Substitutions in a nanobody designed against a cytochrome P450

The target is cytochrome P450 from Streptomyces boncukensis.

Target sequence: MTLMTIPEDPHMRARRDVTAALLLAEHQPGPDPTARALCRLRADVAELLPEAQQAAERLPADTRRRDVGLSSVAFARRLLRTGPTGSPADRLRIWAKTTTVLLTYTERKGP

Starting nanobody, numbered sequentially along the chain: QVQLVESGGGLVQAGDSLTLSCAASGRTVILLAMGWFRQHPGKEREFVASIILLNGATYYADSVKGRFTISRDDVKNMVYLQMNSLKPEDTAVYYCAANPRPADDDPPEYYDYWGQGTQVTVSS

Modelled complex:
């Protein structure tokens, strides 16, 4: 079955973009593939952020998981505003890590 | 796959300091938390400390708070446990652990990856 007529699930896109970015970081890609991967991950973070924030806010008060979720959302918001520093590989890894944290909160599982 | 390698254990005197190191390898799995557990002879592993790898937040067991410090070096993919004011009660095998999900400090089964352990012995 093809999914060409159905918009891709943002979570699946983000997971694919994370995997691609990690492979690029490992193999020291040229500037154009790196720039495209960074752009995709930035868009993924921006799209996931509101959902991840809501998910973290619904977690019980005084839990480590809630505290980590809210601080990770705060980190992601700052990253969108200022961007990371470092080598191209460092930047790919920071964006990939941030995307993965947000995905973890948007993939809610029962208590 | 992720491989965790501890180092820095040994025999020290009560009151001494010791730094444990954990090197993480494995490029395609993103780790979100790393931590230290310890196992006393005949007992289950217990939580010691953890660090959240995105933002650097740290968590400690009450028994080590103020004496132990967990830290990281993102460039080297290293996590450290600085242990000060060591007591004979700190004698244990110390394990590095890592999780691709945000950690709950209890129980240990939430951590997917484990090192082989390093012995710390504190004599009185």

All structures and effects on binding here are computed predictions, presumably reasonable guesses but not measurements.

Problem: The starting nanobody is the current lead. What happens with L to F at position 31, in CDR1?

Solution: Predicted affinity decreases sharply, and the lead is kept. The leucine only grazes target K97, and the mutant cannot be placed confidently on the target, so the contacts do not explain the loss.

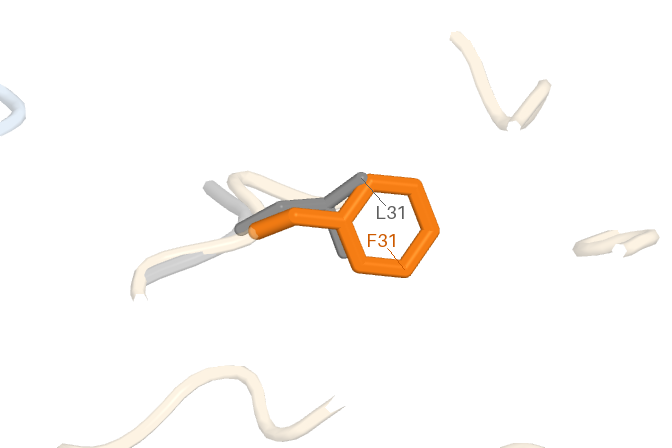
L to F at position 31, with the old side chain gray and the new one orange; target residues, blue in close-ups, are too distant to appear here. Each close-up shows one of several predicted models, with close polar atoms joined by dashes; some don't hold up in repeat predictions, and the text doesn't count them.

Problem: How does Y in place of L, that is, L to Y at position 54 in CDR2, fare?

Solution: This mutant is a far poorer predicted binder. The leucine nestles among target S72, F75, K97, T98 and V101, whereas tyrosine yields no reliable binding arrangement. A large aromatic ring probably fits this site badly.

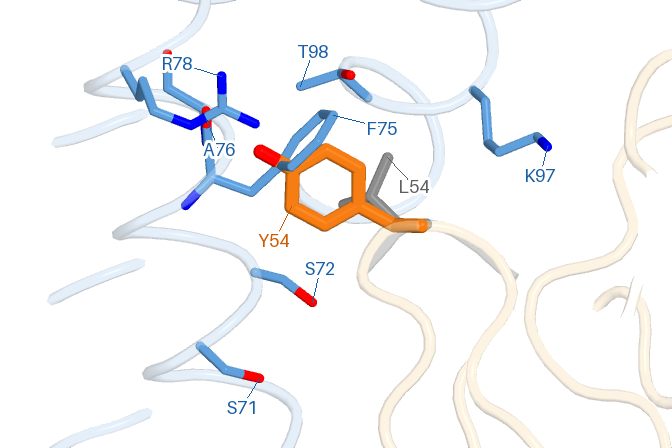
L to Y at position 54, with target residues including S72, F75, K97 and T98.

Problem: What follows from N to T at position 55, in CDR2?

Solution: The substitution is expected to enhance affinity, and this mutant becomes the current lead. Asparagine hydrogen-bonds to target S71, while threonine rests against it. The compact, methyl-bearing side chain may fit the helix surface better, even though binder Y59 loses contact with target V68.

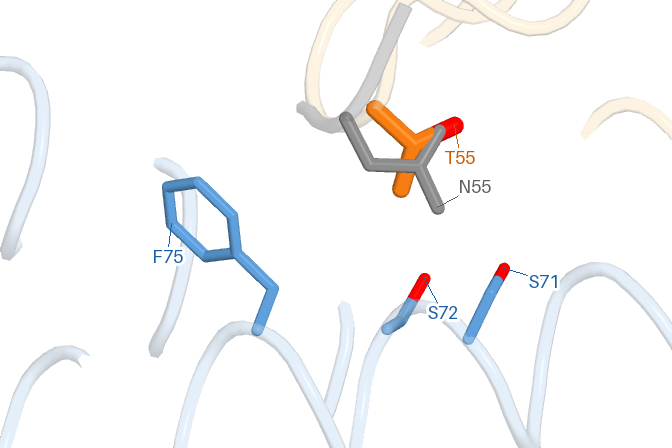
N to T at position 55, with target S71, S72 and F75.

Problem: What is the effect of A to Q at position 103, in CDR3?

Solution: Predicted affinity is about the same, so alanine stays. Alanine brushes target R64, and glutamine brushes both R64 and R65, its longer polar side chain finding no firm partner.

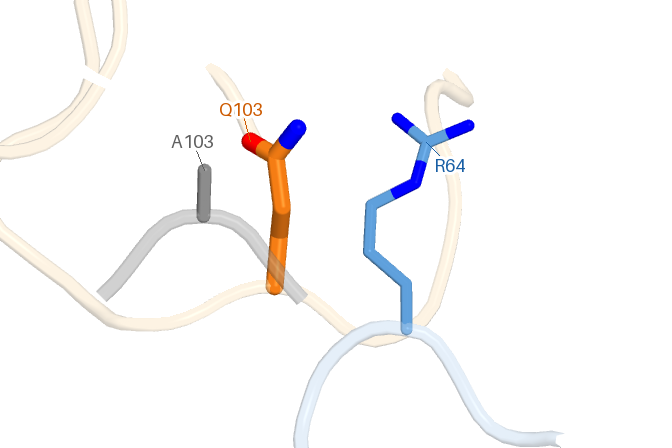
A to Q at position 103, beside target R64.

Problem: How does D to M at position 106, in CDR3, compare with the current lead?

Solution: It is a poorer predicted binder. Aspartate forms a salt bridge with target R64. Neutral methionine still lies against that arginine, but this apparently does not make up for the lost charge pairing.

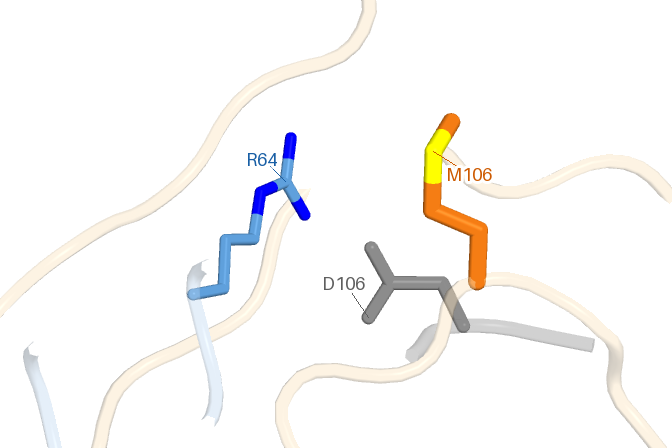
D to M at position 106, beside target R64.

Problem: What does L to F at position 54, in CDR2, do?

Solution: It is expected to reduce affinity greatly. Phenylalanine touches the same target residues as leucine (S72, F75, K97, T98 and V101), so the contacts alone give no reason. With the tyrosine result, this suggests that the site suits a branched aliphatic shape better than a flat ring.

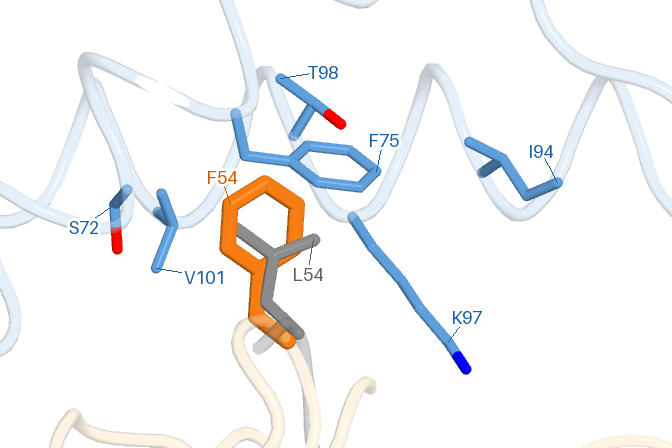
L to F at position 54, with target S72, F75, I94, K97, T98 and V101.

Problem: What happens with Y to T at position 59, in CDR2?

Solution: Predicted affinity decreases. Tyrosine lies against target R64, whereas threonine hydrogen-bonds to it, and binder R27 gains a contact with target R93. A broad ring against the arginine seems worth more than these replacements.

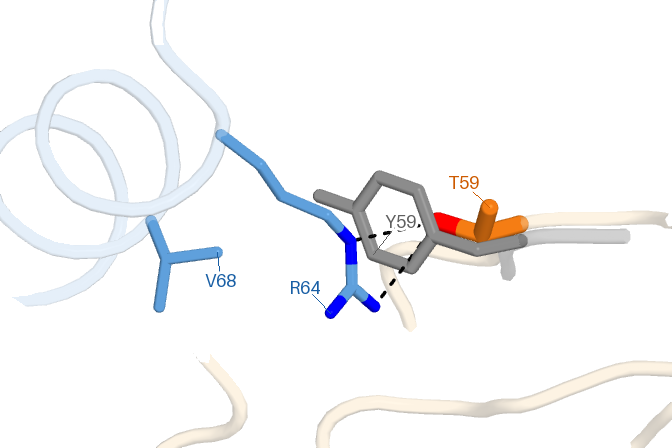
Y to T at position 59, with target R64 and V68.

Problem: How does T to P at position 55, in CDR2, fare?

Solution: The mutant is a poorer predicted binder, and threonine stays. Proline gives up the contact with target S71 and only skims F75. Binder L54 also loses target S72, and binder P102 loses target Y105, so the constrained backbone may alter how the nanobody sits.

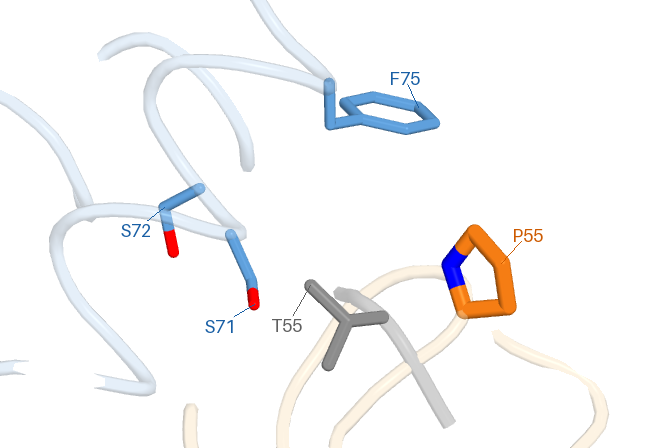
T to P at position 55, with target S71, S72 and F75.

Problem: What follows from D to N at position 104, in CDR3?

Solution: Predicted affinity is essentially unchanged, and aspartate is retained. It presses against target R65, while asparagine makes only glancing contact with R64 and R65. In this lead, the negative charge appears to matter little.

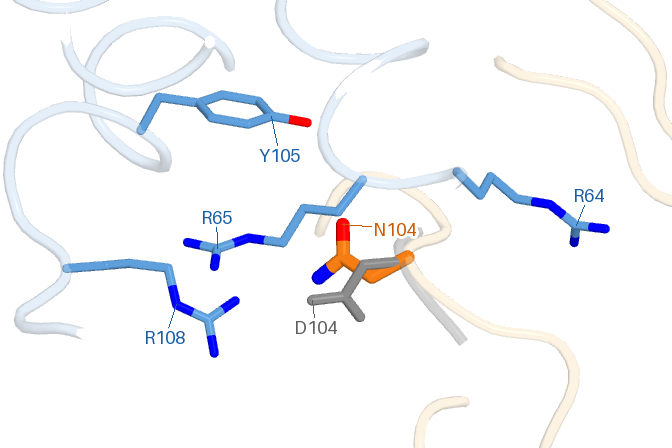
D to N at position 104, with target R64, R65, Y105 and R108.

Problem: What is the effect of L to F at position 53, in CDR2?

Solution: Predicted affinity decreases steeply. Both side chains scarcely reach target K97, and binder Y59 even regains target V68, so the contacts leave the result unexplained. The ring might disturb the loop that carries binder L54.

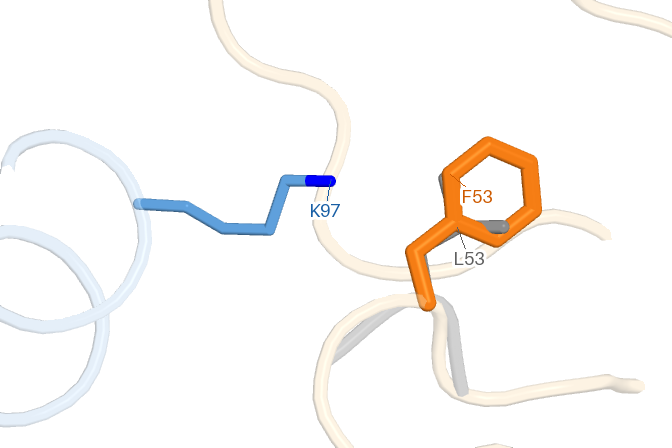
L to F at position 53, beside target K97.

Problem: How does Y to F at position 59, in CDR2, compare with the current lead?

Solution: It is a comparable predicted binder, and tyrosine stays. Both rings lie against target R64. Taken with the threonine mutant, this suggests that the ring is useful and the hydroxyl dispensable.

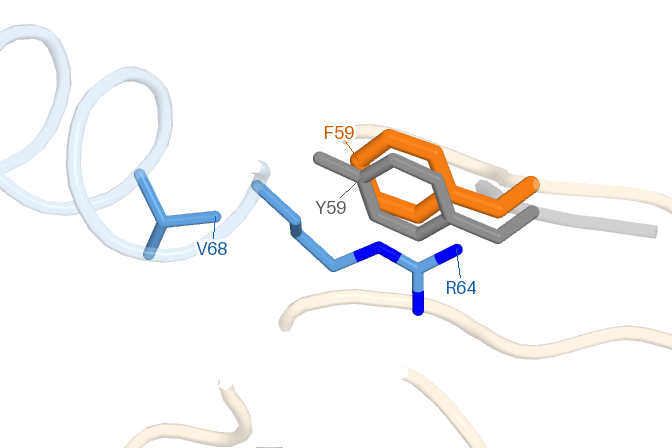
Y to F at position 59, with target R64 and V68.

Problem: What does L to P at position 32, in CDR1, do?

Solution: It is expected to reduce affinity severely. Leucine makes a hydrophobic contact with target V101, but the proline mutant has no dependable modelled placement. Proline is shorter and lacks a backbone NH, so it may both remove packing and distort the loop.

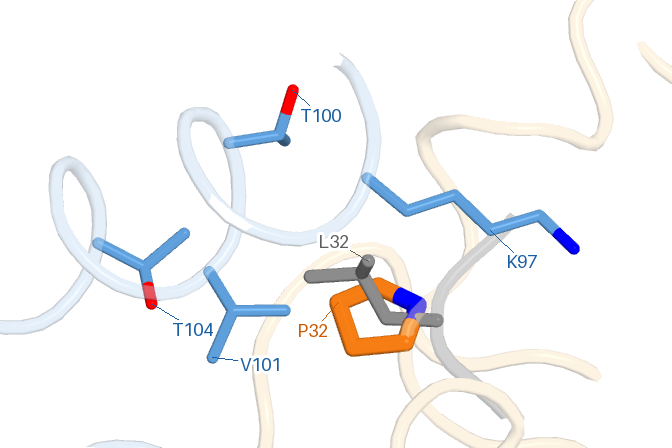
L to P at position 32, with target K97, T100, V101 and T104.

Problem: What happens with L to F at position 32, in CDR1?

Solution: Predicted affinity increases, and F32 joins T55 in the current lead. Phenylalanine keeps the leucine's contact with target V101 and also reaches V68, plausibly covering more hydrophobic surface. Binder P102 now meets target R65, and binder D104 touches target T63 and hydrogen-bonds to the backbone of R64. Binder I30 loses target A96.

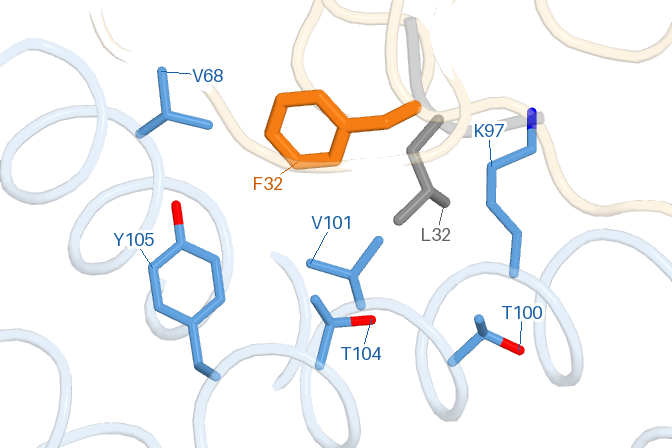
L to F at position 32, with target residues including V68, V101 and Y105.

Problem: How does V to I at position 29, in CDR1, fare?

Solution: The mutant is a much poorer predicted binder. Valine has no consistent target contact in this lead, and with isoleucine the placement of the nanobody is uncertain. The contacts do not reveal why one extra carbon costs so much.

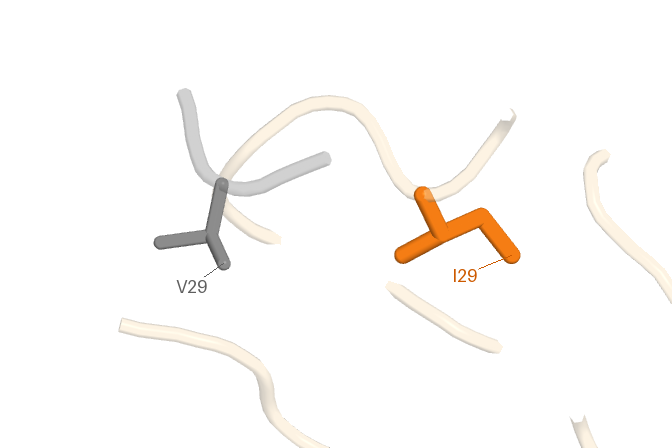
V to I at position 29, with no target residue near enough to draw.

Problem: What follows from P to R at position 100, in CDR3?

Solution: This is a better predicted binder and becomes the current lead. Proline has no lasting target contact, and arginine merely brushes target T104, but the CDR1 contacts shift. Binder T28 gains a backbone hydrogen bond to target K97, and binder V29 settles against target L22 and A96, while binder I30 leaves target L22, K97 and T100. The benefit is therefore probably indirect, perhaps arising from a less constrained backbone.

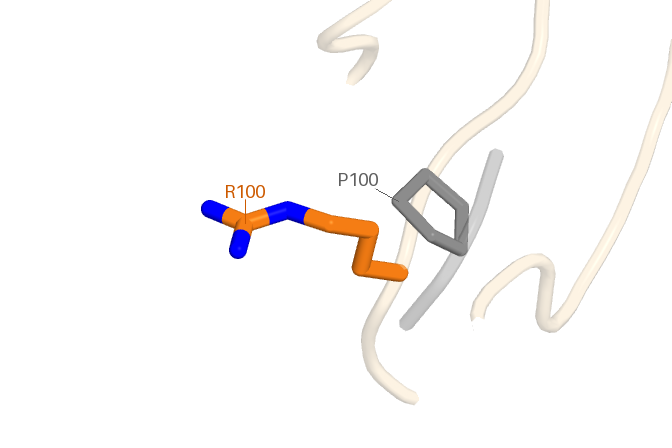
P to R at position 100, with no target residue near enough to draw.

Problem: What is the effect of V to T at position 29, in CDR1?

Solution: It is expected to reduce affinity. Valine now sits against target L22 and A96, with a backbone hydrogen bond to K97. Threonine keeps that bond and the L22 contact but loses A96. Its shape is similar, so its hydroxyl probably suits this nonpolar patch less well than a methyl.

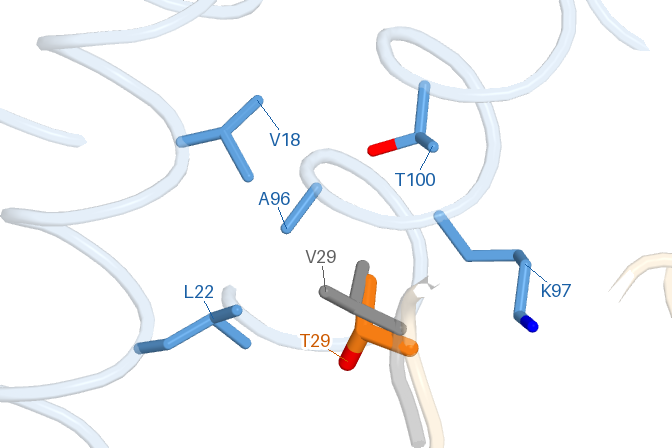
V to T at position 29, with target V18, L22, A96, K97 and T100.

Problem: What does P to N at position 102, in CDR3, do?

Solution: Predicted affinity decreases. Proline rests on target T104 and Y105. Asparagine loses T104 but touches target R65, V68 and Y105, forming hydrogen bonds with R65 and Y105. These may not repay the cost of burying an amide and giving up proline's rigidity.

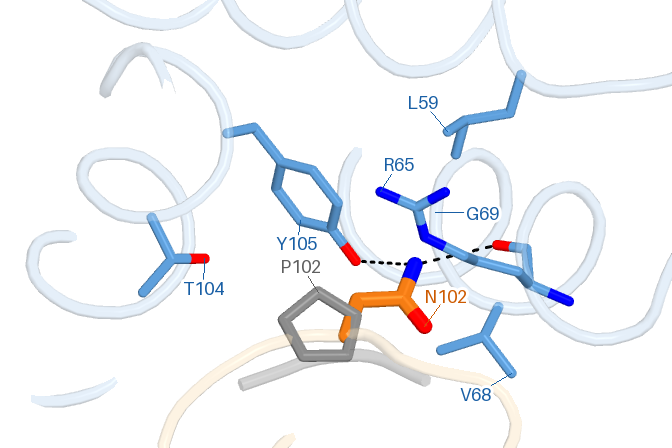
P to N at position 102, with target residues including R65, V68, T104 and Y105.

Problem: How does P to L at position 102, in CDR3, compare with the current lead?

Solution: It is a poorer predicted binder, so proline stays. Leucine contacts target R64, R65 and V68 instead of T104 and Y105, although binder F32 picks up T104. Since both a polar and a nonpolar replacement fall short, proline's particular shape seems to matter.

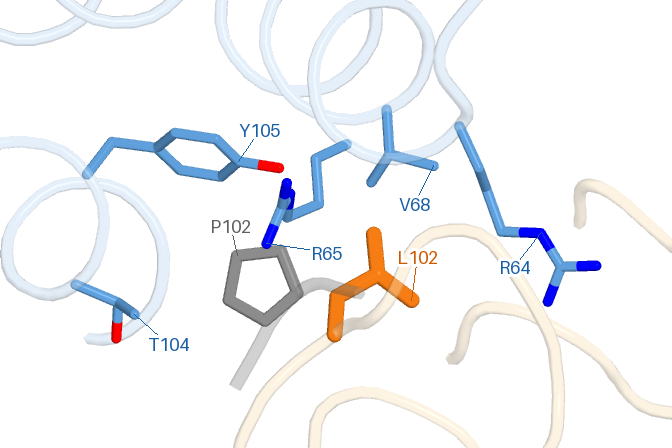
P to L at position 102, with target R64, R65, V68, T104 and Y105.

The best design overall combines N to T at position 55, L to F at position 32 and P to R at position 100. It is a far better predicted binder than the starting nanobody, with a confidently modelled interface.

Final sequence: QVQLVESGGGLVQAGDSLTLSCAASGRTVILFAMGWFRQHPGKEREFVASIILLTGATYYADSVKGRFTISRDDVKNMVYLQMNSLKPEDTAVYYCAANRRPADDDPPEYYDYWGQGTQVTVSS

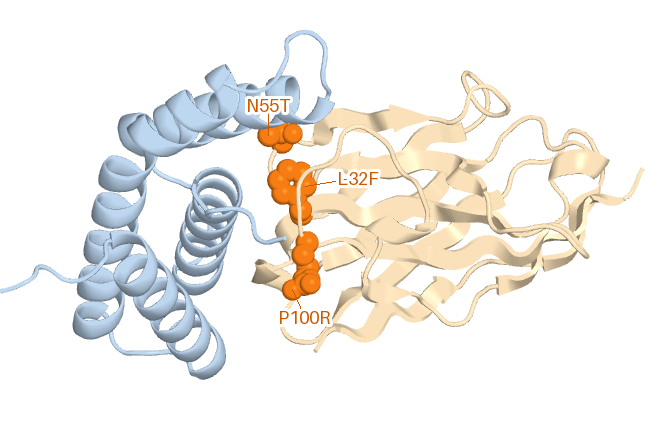
The final complex, with the target pale blue, the binder pale orange and the side chains that differ from the start as orange spheres.

The predictions favor closely fitted, mostly nonpolar side chains against this target's helices. In the binder, that means leucine at 54 among target S72, F75, K97, T98 and V101, phenylalanine at 32 across target V68, V101 and Y105, and valine at 29 on target L22 and A96. Threonine at 55 suits target S71 and S72, and proline at 102 suits target T104 and Y105. The CDR1 backbone hydrogen-bonds to target K97, and arginine is preferred to proline at binder position 100.

Around target R64, the predictions favor an aromatic ring at binder position 59 and an aspartate at 106. Binder D104 and R101 also form salt bridges in the final model, with target R65 and E107 respectively, though the charge at 104 matters little in an earlier lead and 101 is untested.

The substitutions to avoid, on these predictions, are aromatic rings at binder positions 31, 53 and 54, proline at 32 or 55, isoleucine or threonine at 29, and asparagine or leucine at 102. An added hydrogen bond does not guarantee higher predicted affinity, and a position that hardly meets the target is not necessarily free to change.